# A nanobody against a glyoxalase-like protein

The target is a glyoxalase-like domain-containing protein from Actinomycetes.

Target sequence: MGLRVDLTLDTRDAVTLAAFWKLALGYEDEPPPAPFTTRDEWVASFGEDPDDAGGGGAWLRDPAGAGPRLVLLDVPEPKVAKNRLHLDIRVAAGPDPWQGITAKADELVAAGGSVQQVYPGHHIVMTDPEGNEFCVGN

Starting nanobody: QVQLVESGGGLVQAGGSLRLSCVVSGSVRRILSMGWYRQAPGKQRELVAAIFMTTGIKYVDSVKGRFTISKDNAKKTVYLQMNSLKPEDTADYFCNLALRTQPREQVWGQGTQVTVSS

The predicted pose of the binder on its target:
Amino acid sequence: MGLRVDLTLDTRDAVTLAAFWKLALGYEDEPPPAPFTTRDEWVASFGEDPDDAGGGGAWLRDPAGAGPRLVLLDVPEPKVAKNRLHLDIRVAAGPDPWQGITAKADELVAAGGSVQQVYPGHHIVMTDPEGNEFCVGN
Amino acid sequence: QVQLVESGGGLVQAGGSLRLSCVVSGSVRRILSMGWYRQAPGKQRELVAAIFMTTGIKYVDSVKGRFTISKDNAKKTVYLQMNSLKPEDTADYFCNLALRTQPREQVWGQGTQVTVSS
Repeated sequence: MGLRVDLTLDTRDAVTLAAFWKLALGYEDEPPPAPFTTRDEWVASFGEDPDDAGGGGAWLRDPAGAGPRLVLLDVPEPKVAKNRLHLDIRVAAGPDPWQGITAKADELVAAGGSVQQVYPGHHIVMTDPEGNEFCVGN
Repeated sequence: QVQLVESGGGLVQAGGSLRLSCVVSGSVRRILSMGWYRQAPGKQRELVAAIFMTTGIKYVDSVKGRFTISKDNAKKTVYLQMNSLKPEDTADYFCNLALRTQPREQVWGQGTQVTVSS
């Protein structure tokens, strides 16, 4: 086996961002390591100070096993600059590729994303609920 | 500030066992990982065992089945149980705490020496 790649996205709110990215990618929650039965138990096992008990993170996986894991980690720093790494969501090609792109973008807006720029017939630049930039195309 | 103090090192015969302790003091926030590294004379520091929030427990291959990392949150202590010790395990052992910050911050202890005689 060659190298494996995981993605890590730092966030101020892993719970909210996980809900968005599961919808965006068709990803599911990854179960915690044994013997833990919930991710809350896993996070709590680290023993952080009670007054600073953030959500810790979220762990997402592709149910098809093809795409990389996406780990969301709670960090104290807000996003202050444009992301240099940028995900491109490629919707399946159909008889009307542009309609597929706009339908996906509409779904993501309803889930808390925002449209930033539209390139008609080609792709849409969007942000997630925390302002992380990404594209929808095909 | 977070401080790490290791203990439990010493001289032991090959085949023997030791339990290292790392007491964490101070305010501990946003933990990414807790673990043990070692450095033998003339060699680079290497991971021995760690609990990563992202991927779970990891061990270097040479210690799998012999070493066990654990922790006791009430005592704010991370342990390394070392069984079936070999002369190759002789090193300074360092406790490490990594934080979920940008950039990732690390805290190191001062180390505890483990010497395994043949």

The target site includes a helix from Trp42 to Phe46, an adjoining loop with Glu48 and Asp49, strands bearing Asp10, Trp59, Val71 and Leu73, and a loop running through Glu77. Numbering is sequential along each chain and follows no antibody scheme.

All structures and binding outcomes here are computed predictions, not measurements. Every swap is made in the binder, and each trial is compared with the reference, the best design up to that point.

## Trial 1. Positions 53, 54 and 100

Met53 and Thr54 each change to Gln, and Arg100 to Asn. In CDR2, Met53 lies against target Val43, Phe46 and Trp59, and Thr54 against Val71 and Leu73. In CDR3, Arg100 forms a salt bridge with target Glu48.

Computed binding goes down sharply, and no reliable pose emerges. Polar amides may suit this hydrophobic patch poorly, but the swaps cannot be judged separately.

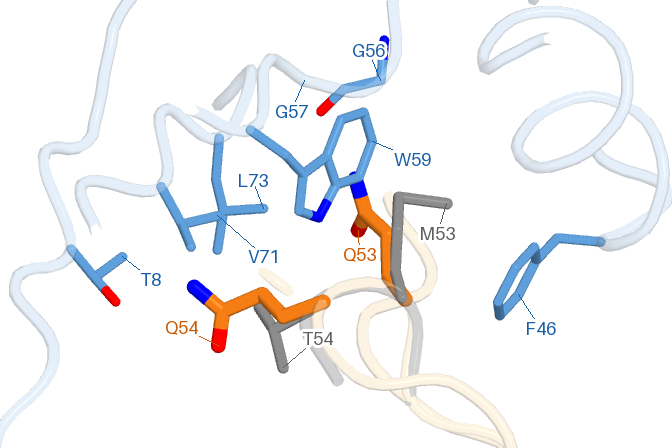
Met53 to Gln and Thr54 to Gln overlaid on the reference pose near target Phe46, Trp59 and Leu73, with old side chains gray, new ones orange and target residues blue. Each close-up shows one of several predicted models, with close polar atoms joined by dashes; the text counts only contacts that most of the models share.

## Trial 2. Positions 52, 53 and 102

The swaps are Phe52 to Trp, Met53 to Ile and Gln102 to Lys. Phe52 only grazes target Trp42 and Phe46. Met53 adds to its packing with backbone hydrogen bonds to target Trp42 and Trp59, while Gln102 hydrogen-bonds to Asp10 and Glu77.

The variant ranks lower. Trp52 stays marginal, Ile53 keeps the backbone bonds but loses target Val43 and Gly56, and Lys102 makes neither of glutamine's bonds. Either loss could contribute.

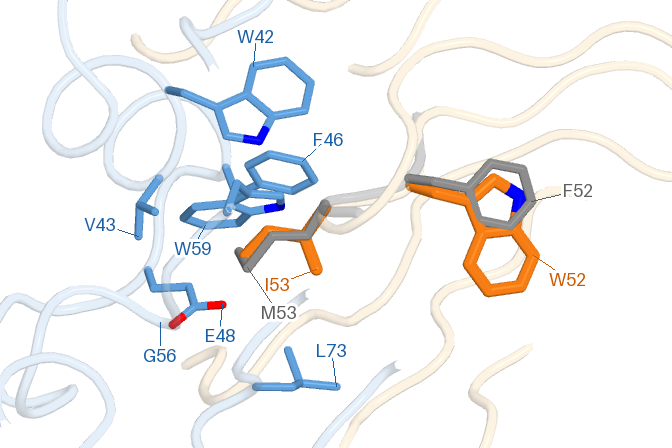
Met53 to Ile and Phe52 to Trp, with target Trp42, Val43, Phe46 and Trp59.

## Trial 3. Positions 31, 52 and 104

Ile31 changes to Val, Phe52 to Ile and Arg104 to Phe. Ile31, in CDR1, contacts target Phe46 and Glu48, Phe52 is peripheral, and Arg104 pairs with target Asp10.

The predicted effect is strongly negative. Val31 retains only Phe46, Ile52 remains peripheral, and Phe104 finds no lasting partner. Binder Val28 also loses its hydrogen bonds to target Asp49. The missing salt bridge is one plausible cause among several.

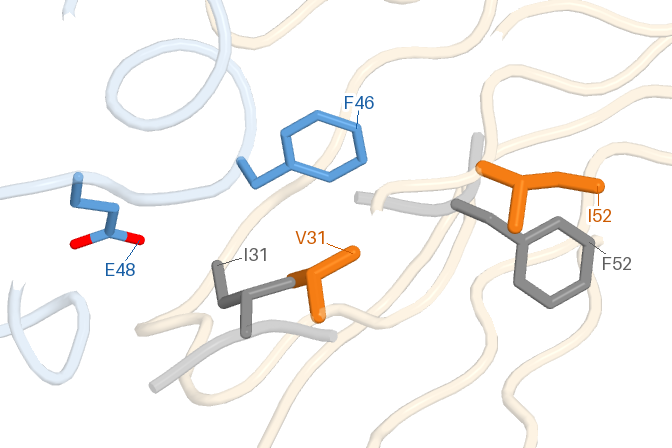
Ile31 to Val and Phe52 to Ile, with target Phe46 and Glu48.

## Trial 4. Position 52

Phe52, in faint contact with target Trp42 and Phe46, changes to His.

Computed binding is essentially unchanged, and the reference stays. Histidine makes the same faint contacts, suggesting that the interface depends little on which of these rings is present.

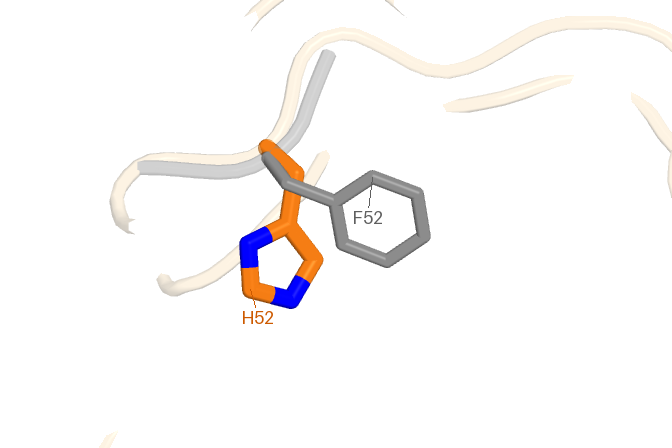
Phe52 to His, with no target residue close enough to be drawn.

## Trial 5. Position 51

Ile51 changes to Gln. The isoleucine, in CDR2, rests against Trp42 and Phe46 of the target helix.

The variant outperforms the reference in silico and replaces it. Gln51 keeps both aromatic contacts and adds a hydrogen bond to target Ser45. Its methylenes can cover the rings while its amide reaches a polar partner, which probably explains the gain.

Elsewhere, binder Ile57 meets target Trp42 and binder Arg30 pairs with target Asp74, while framework Lys71 and Asn73 lose their bonds to the target's Ser45 backbone.

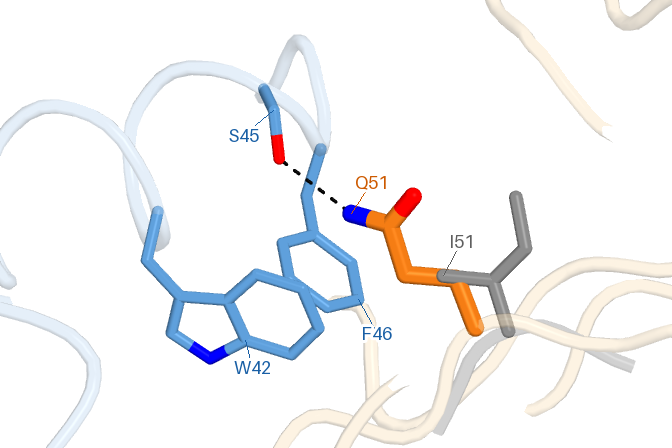
Ile51 to Gln, with target Trp42, Ser45 and Phe46.

## Trial 6. Position 54

Thr54 changes to Trp. Threonine sits against target Val71 and Leu73, and its backbone hydrogen-bonds to Arg69.

The design ranks far lower. Trp54 reaches target Thr8 and keeps Leu73 but leaves Val71, and binder Arg30 loses its salt bridges to target Asp52 and Asp74. The indole may be too bulky to sit on these strands without shifting the binder.

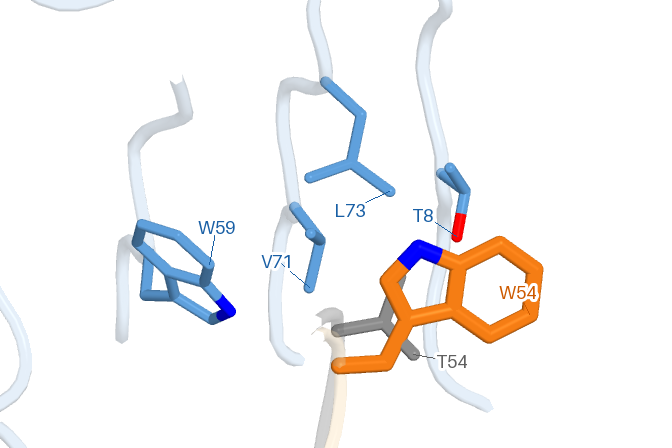
Thr54 to Trp, with target Thr8, Trp59, Val71 and Leu73.

## Trial 7. Positions 30, 52 and 100

The swaps are Arg30 to Tyr, Phe52 to Leu and Arg100 to Trp. Arg30 pairs with target Asp52 and Asp74, and Arg100 with Glu48, while Phe52 hardly engages.

Computed binding falls steeply, leaving no trustworthy pose. Exchanging two positive charges for bulky rings may be costly beside this acidic surface, though no swap is isolated.

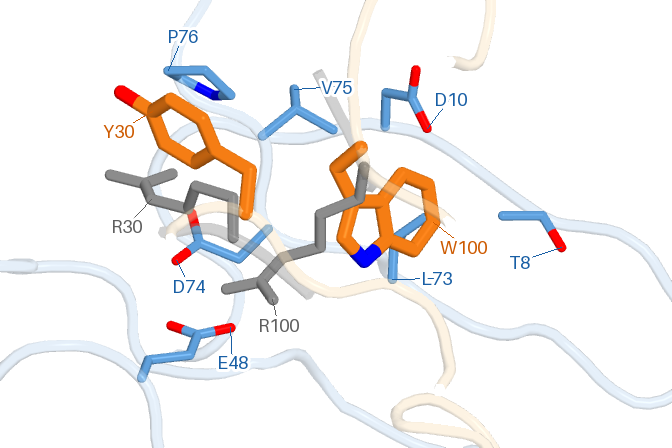
Arg30 to Tyr and Arg100 to Trp overlaid on the reference pose, near target Glu48, Asp74 and Pro76.

## Trial 8. Positions 29, 100 and 104

Arg29 changes to Thr, Arg100 to Phe and Arg104 to Asn. Arg29 brushes target Asp51 and Asp52, while Arg100 and Arg104 form salt bridges with Glu48 and Asp10, respectively.

The variant underperforms badly in silico. Thr29 and Phe100 make only glancing contacts, and Asn104 makes none that persist. Removing three arginines at once probably weakens the attraction to the target's carboxylates.

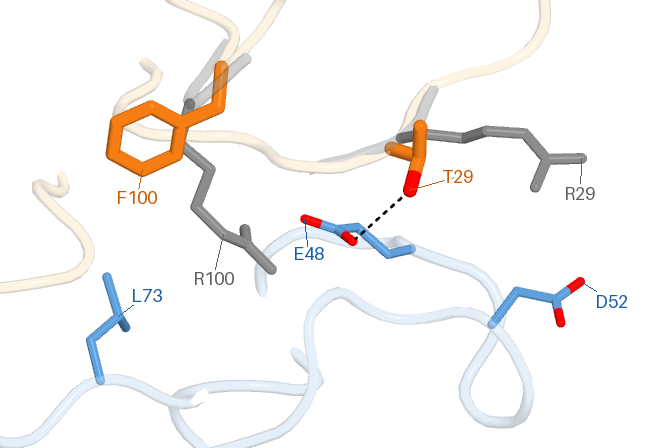
Arg100 to Phe and Arg29 to Thr, with the old binder overlaid on the new pose near target Glu48, Asp52 and Leu73.

## Trial 9. Positions 34, 100 and 102

Met34 changes to Phe, Arg100 to Asn and Gln102 to His. Met34 touches target Phe46, Arg100 engages Glu48, Leu73 and Asp74, and Gln102 lies against Glu77.

Computed binding goes up, and this becomes the reference, with all three swaps carried forward. Phe34 keeps the contact with Phe46, while Asn100 and His102 only skim the target. Binder Arg30 trades its aspartate partners for target Glu77.

A better fit between aromatic rings could explain the gain, but no swap can take sole credit. The Arg100 salt bridge is evidently dispensable here, which points to the CDR2 swaps as the likelier trouble in trial 1.

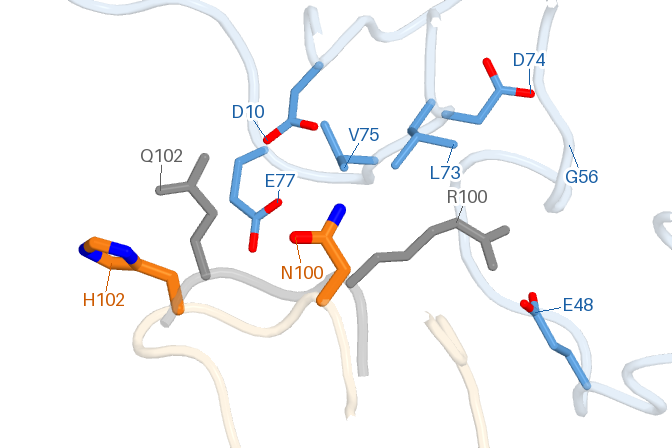
Arg100 to Asn and Gln102 to His, with target Asp10, Glu48, Leu73 and Glu77.

## Trial 10. Positions 34, 53 and 54

The swaps are Phe34 to Asp, Met53 to Tyr and Thr54 to Pro. Between them, the old residues cover target Phe46, Trp59, Val71 and Leu73.

The predicted effect is large and negative, with no dependable pose. Aspartate puts charge beside a hydrophobic ring, tyrosine adds bulk, and proline restricts the backbone. Any of these might disrupt the fit.

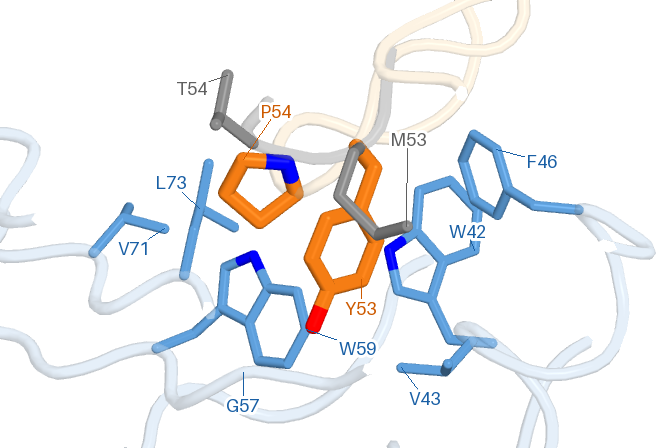
Met53 to Tyr and Thr54 to Pro overlaid on the reference pose, near target Phe46, Trp59 and Val71.

## Trial 11. Position 51

Gln51 returns to Ile. Glutamine contacts target Trp42 and Phe46 and hydrogen-bonds to Ser45.

The reversion ranks lower. Isoleucine keeps the aromatic contacts but cannot make the hydrogen bond, and binder Ile57 leaves target Trp42. This mirrors trial 5 and supports the amide's value in a second background.

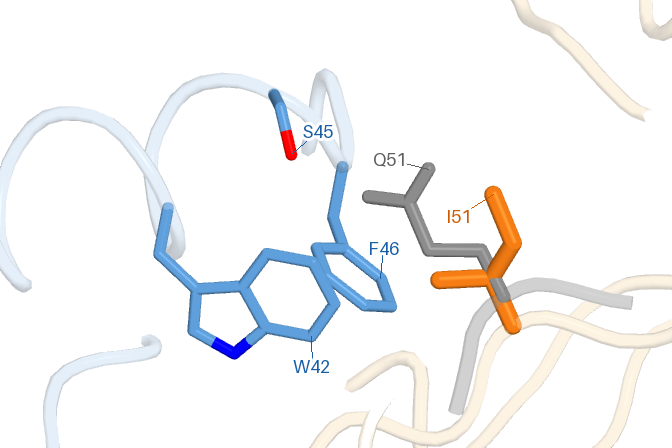
Gln51 to Ile, with target Trp42, Ser45 and Phe46.

## Trial 12. Position 32

Leu32, which lightly touches target Phe46 and Leu73, changes to Phe.

Computed binding goes down by a wide margin. Phe32 makes fuller contact with Leu73, yet binder Arg30 loses its salt bridge to target Glu77. The ring may displace CDR1, although the contacts hardly account for so large a drop.

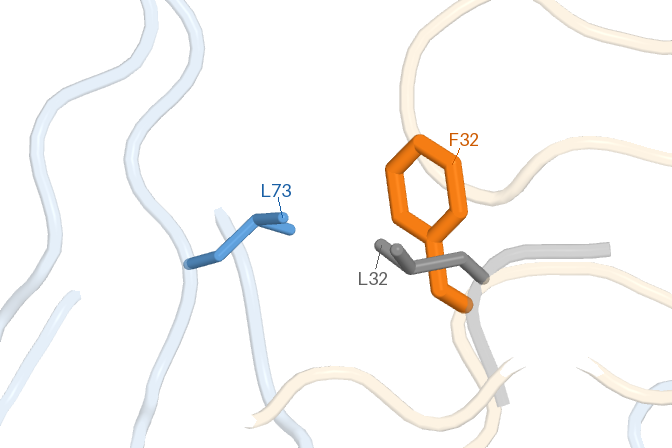
Leu32 to Phe, with target Leu73.

## Trial 13. Positions 27, 52 and 56

Ser27 changes to Thr, Phe52 to Tyr and Gly56 to Pro. Ser27 hydrogen-bonds to target Asp49. Phe52 skirts the target helix, and binder Gly56 just reaches target Pro33 and Trp42.

This variant ranks far below the reference and yields no credible pose. Proline is the most drastic change and may distort CDR2, though its effect is not isolated.

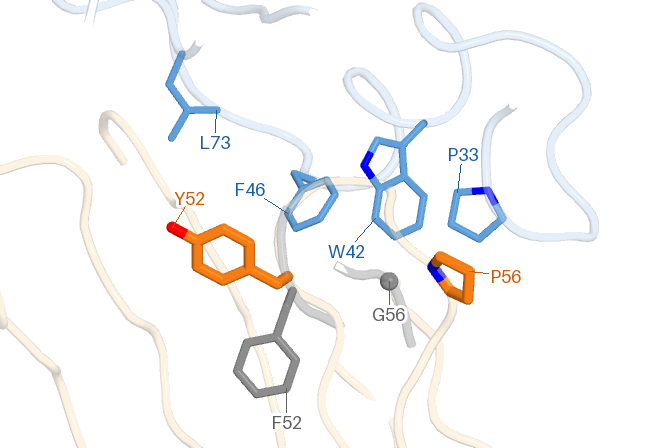
Phe52 to Tyr and Gly56 to Pro overlaid on the reference pose, near target Pro33, Trp42 and Phe46.

## Trial 14. Positions 30, 53 and 57

The swaps are Arg30 to Ile, Met53 to Leu and Ile57 to Phe. Arg30 engages target Pro76 and Glu77, Met53 lies against Phe46 and Trp59, and Ile57 touches Trp42.

In silico, the design underperforms heavily. Leu53 preserves methionine's contacts, and Phe57 extends to target Pro33, Pro35 and Phe36. However, Ile30 cannot form the salt bridge, and binder Ser27 and Val28 release target Asp49. The added packing apparently fails to offset a loosened CDR1.

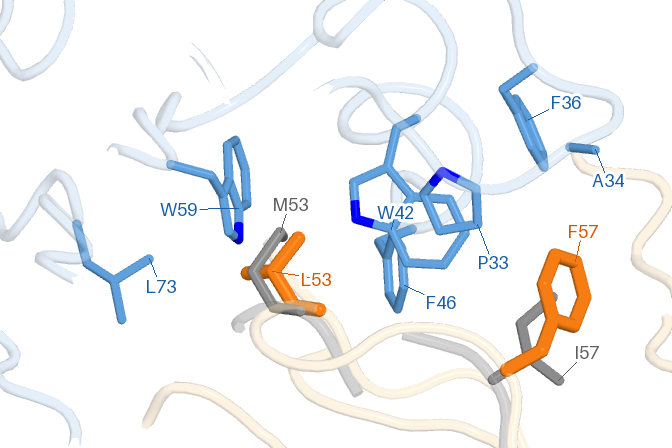
Met53 to Leu and Ile57 to Phe, with target Pro33, Phe36, Trp42, Phe46 and Trp59.

## Trial 15. Positions 34, 53 and 56

Phe34 changes to Leu, Met53 to Asp and Gly56 to Ser. Phe34 and Met53 both meet target Phe46, while binder Gly56 lies at the edge of the interface.

Computed binding drops sharply, and the pose is uncertain. Burying aspartate among aromatic rings would be unfavorable, but the other swaps may also contribute.

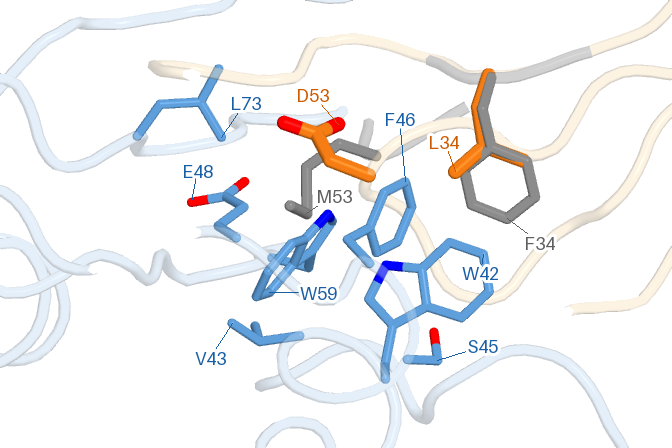
Met53 to Asp and Phe34 to Leu overlaid on the reference pose, near target Trp42, Phe46 and Trp59.

## Trial 16. Position 31

Ile31 changes to Val. Isoleucine contacts target Phe46 and Glu48, with a backbone hydrogen bond to the latter.

The predicted effect is neutral, so the reference stays. Val31 keeps Phe46 but loses Glu48, and binder Ser27 loses its bond to target Asp49. These contacts seem individually expendable, suggesting that the decline in trial 3 owed more to its other swaps.

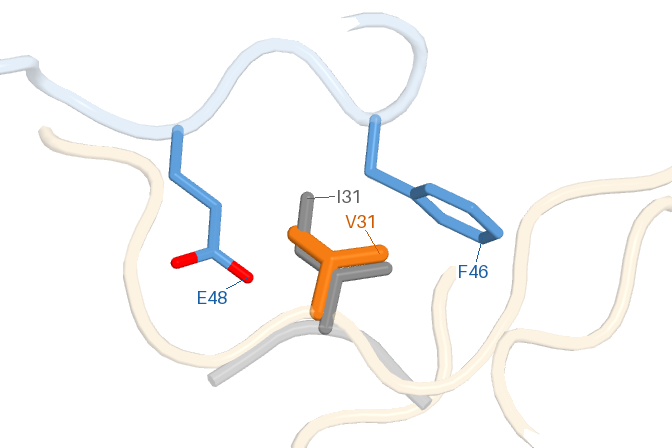
Ile31 to Val, with target Phe46 and Glu48.

## Trial 17. Position 56

Binder Gly56, in slight contact with target Pro33 and Trp42, changes to Leu.

The variant ranks much lower, with no convincing pose. Every replacement tried here, whether Pro, Ser or Leu, accompanies such a result, and this time the swap acts alone. The loop may need glycine's backbone freedom or lack room for a side chain.

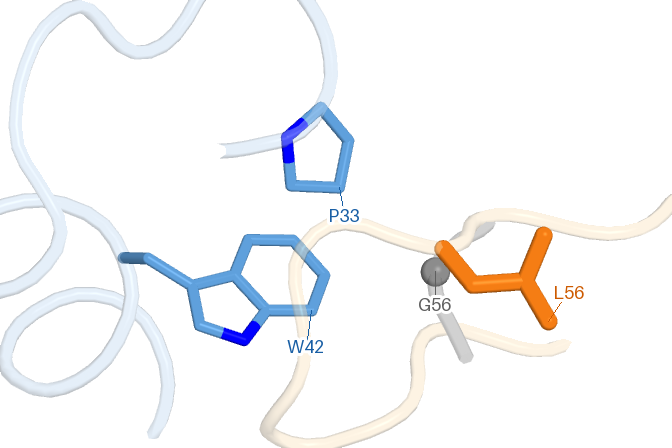
Gly56 to Leu overlaid on the reference pose, near target Pro33 and Trp42.

## Trial 18. Positions 28, 32 and 34

Val28 changes to Ser, Leu32 to Phe and Phe34 to Ser. The Val28 backbone hydrogen-bonds to target Asp49, Leu32 grazes Phe46 and Leu73, and Phe34 rests against Phe46.

The predicted effect is severely negative, and no pose can be assigned with confidence. Phe32 was already costly alone, and Ser34 would probably leave target Phe46 less covered.

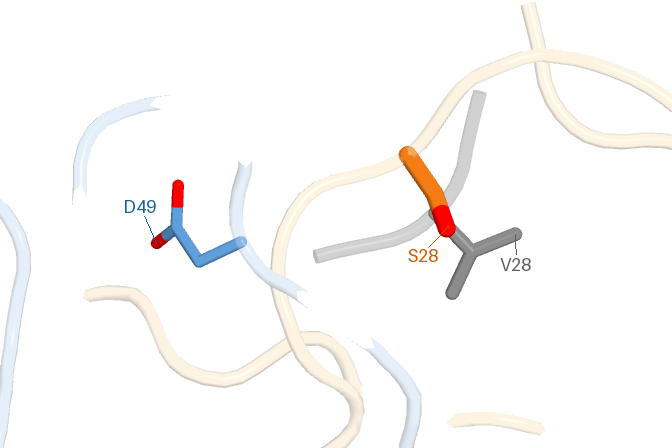
Val28 to Ser, with target Asp49.

## What the target favors

The best design overall comes from trial 9 and combines Met34 to Phe, Ile51 to Gln, Arg100 to Asn and Gln102 to His. It outperforms the starting nanobody in silico, and its interface is predicted with moderate confidence.

Final nanobody: QVQLVESGGGLVQAGGSLRLSCVVSGSVRRILSFGWYRQAPGKQRELVAAQFMTTGIKYVDSVKGRFTISKDNAKKTVYLQMNSLKPEDTADYFCNLALNTHPREQVWGQGTQVTVSS

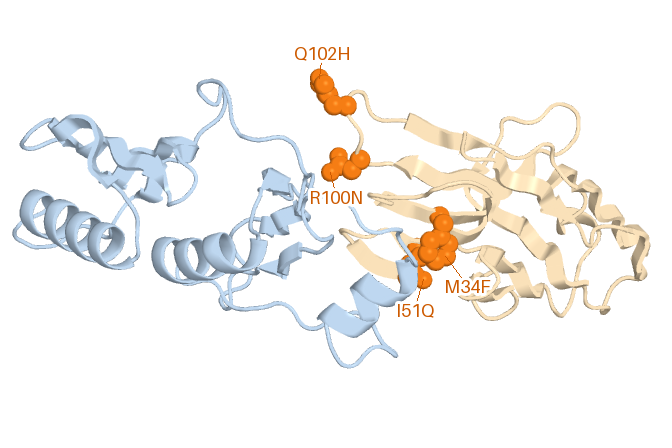
The final complex, with the target pale blue, the binder pale orange and the side chains that differ from the start as orange spheres.

The predictions favor a binder whose CDR1 and CDR2 cover the target's Trp42, Phe46 and Trp59. Hydrophobic side chains at binder positions 31, 34, 53 and 57 do this work, with Ile or Val acceptable at 31. The best-supported gain is Gln51, which combines aromatic contact with a hydrogen bond to target Ser45. A compact Thr54 suits target Val71 and Leu73.

Around this core, binder Ser27 and the Val28 backbone hold target Asp49, Arg30 pairs with Glu77, and framework Lys71 and Asn73 hydrogen-bond to the helix backbone. Position 52 tolerates His, and position 100 need not be charged.

The predictions argue most directly against large aromatics at binder positions 32 and 54 and against replacing Gly56. They also caution against strongly polar residues at 34 or 53 and against removing Arg30 or Arg104, though those changes were tested only alongside others.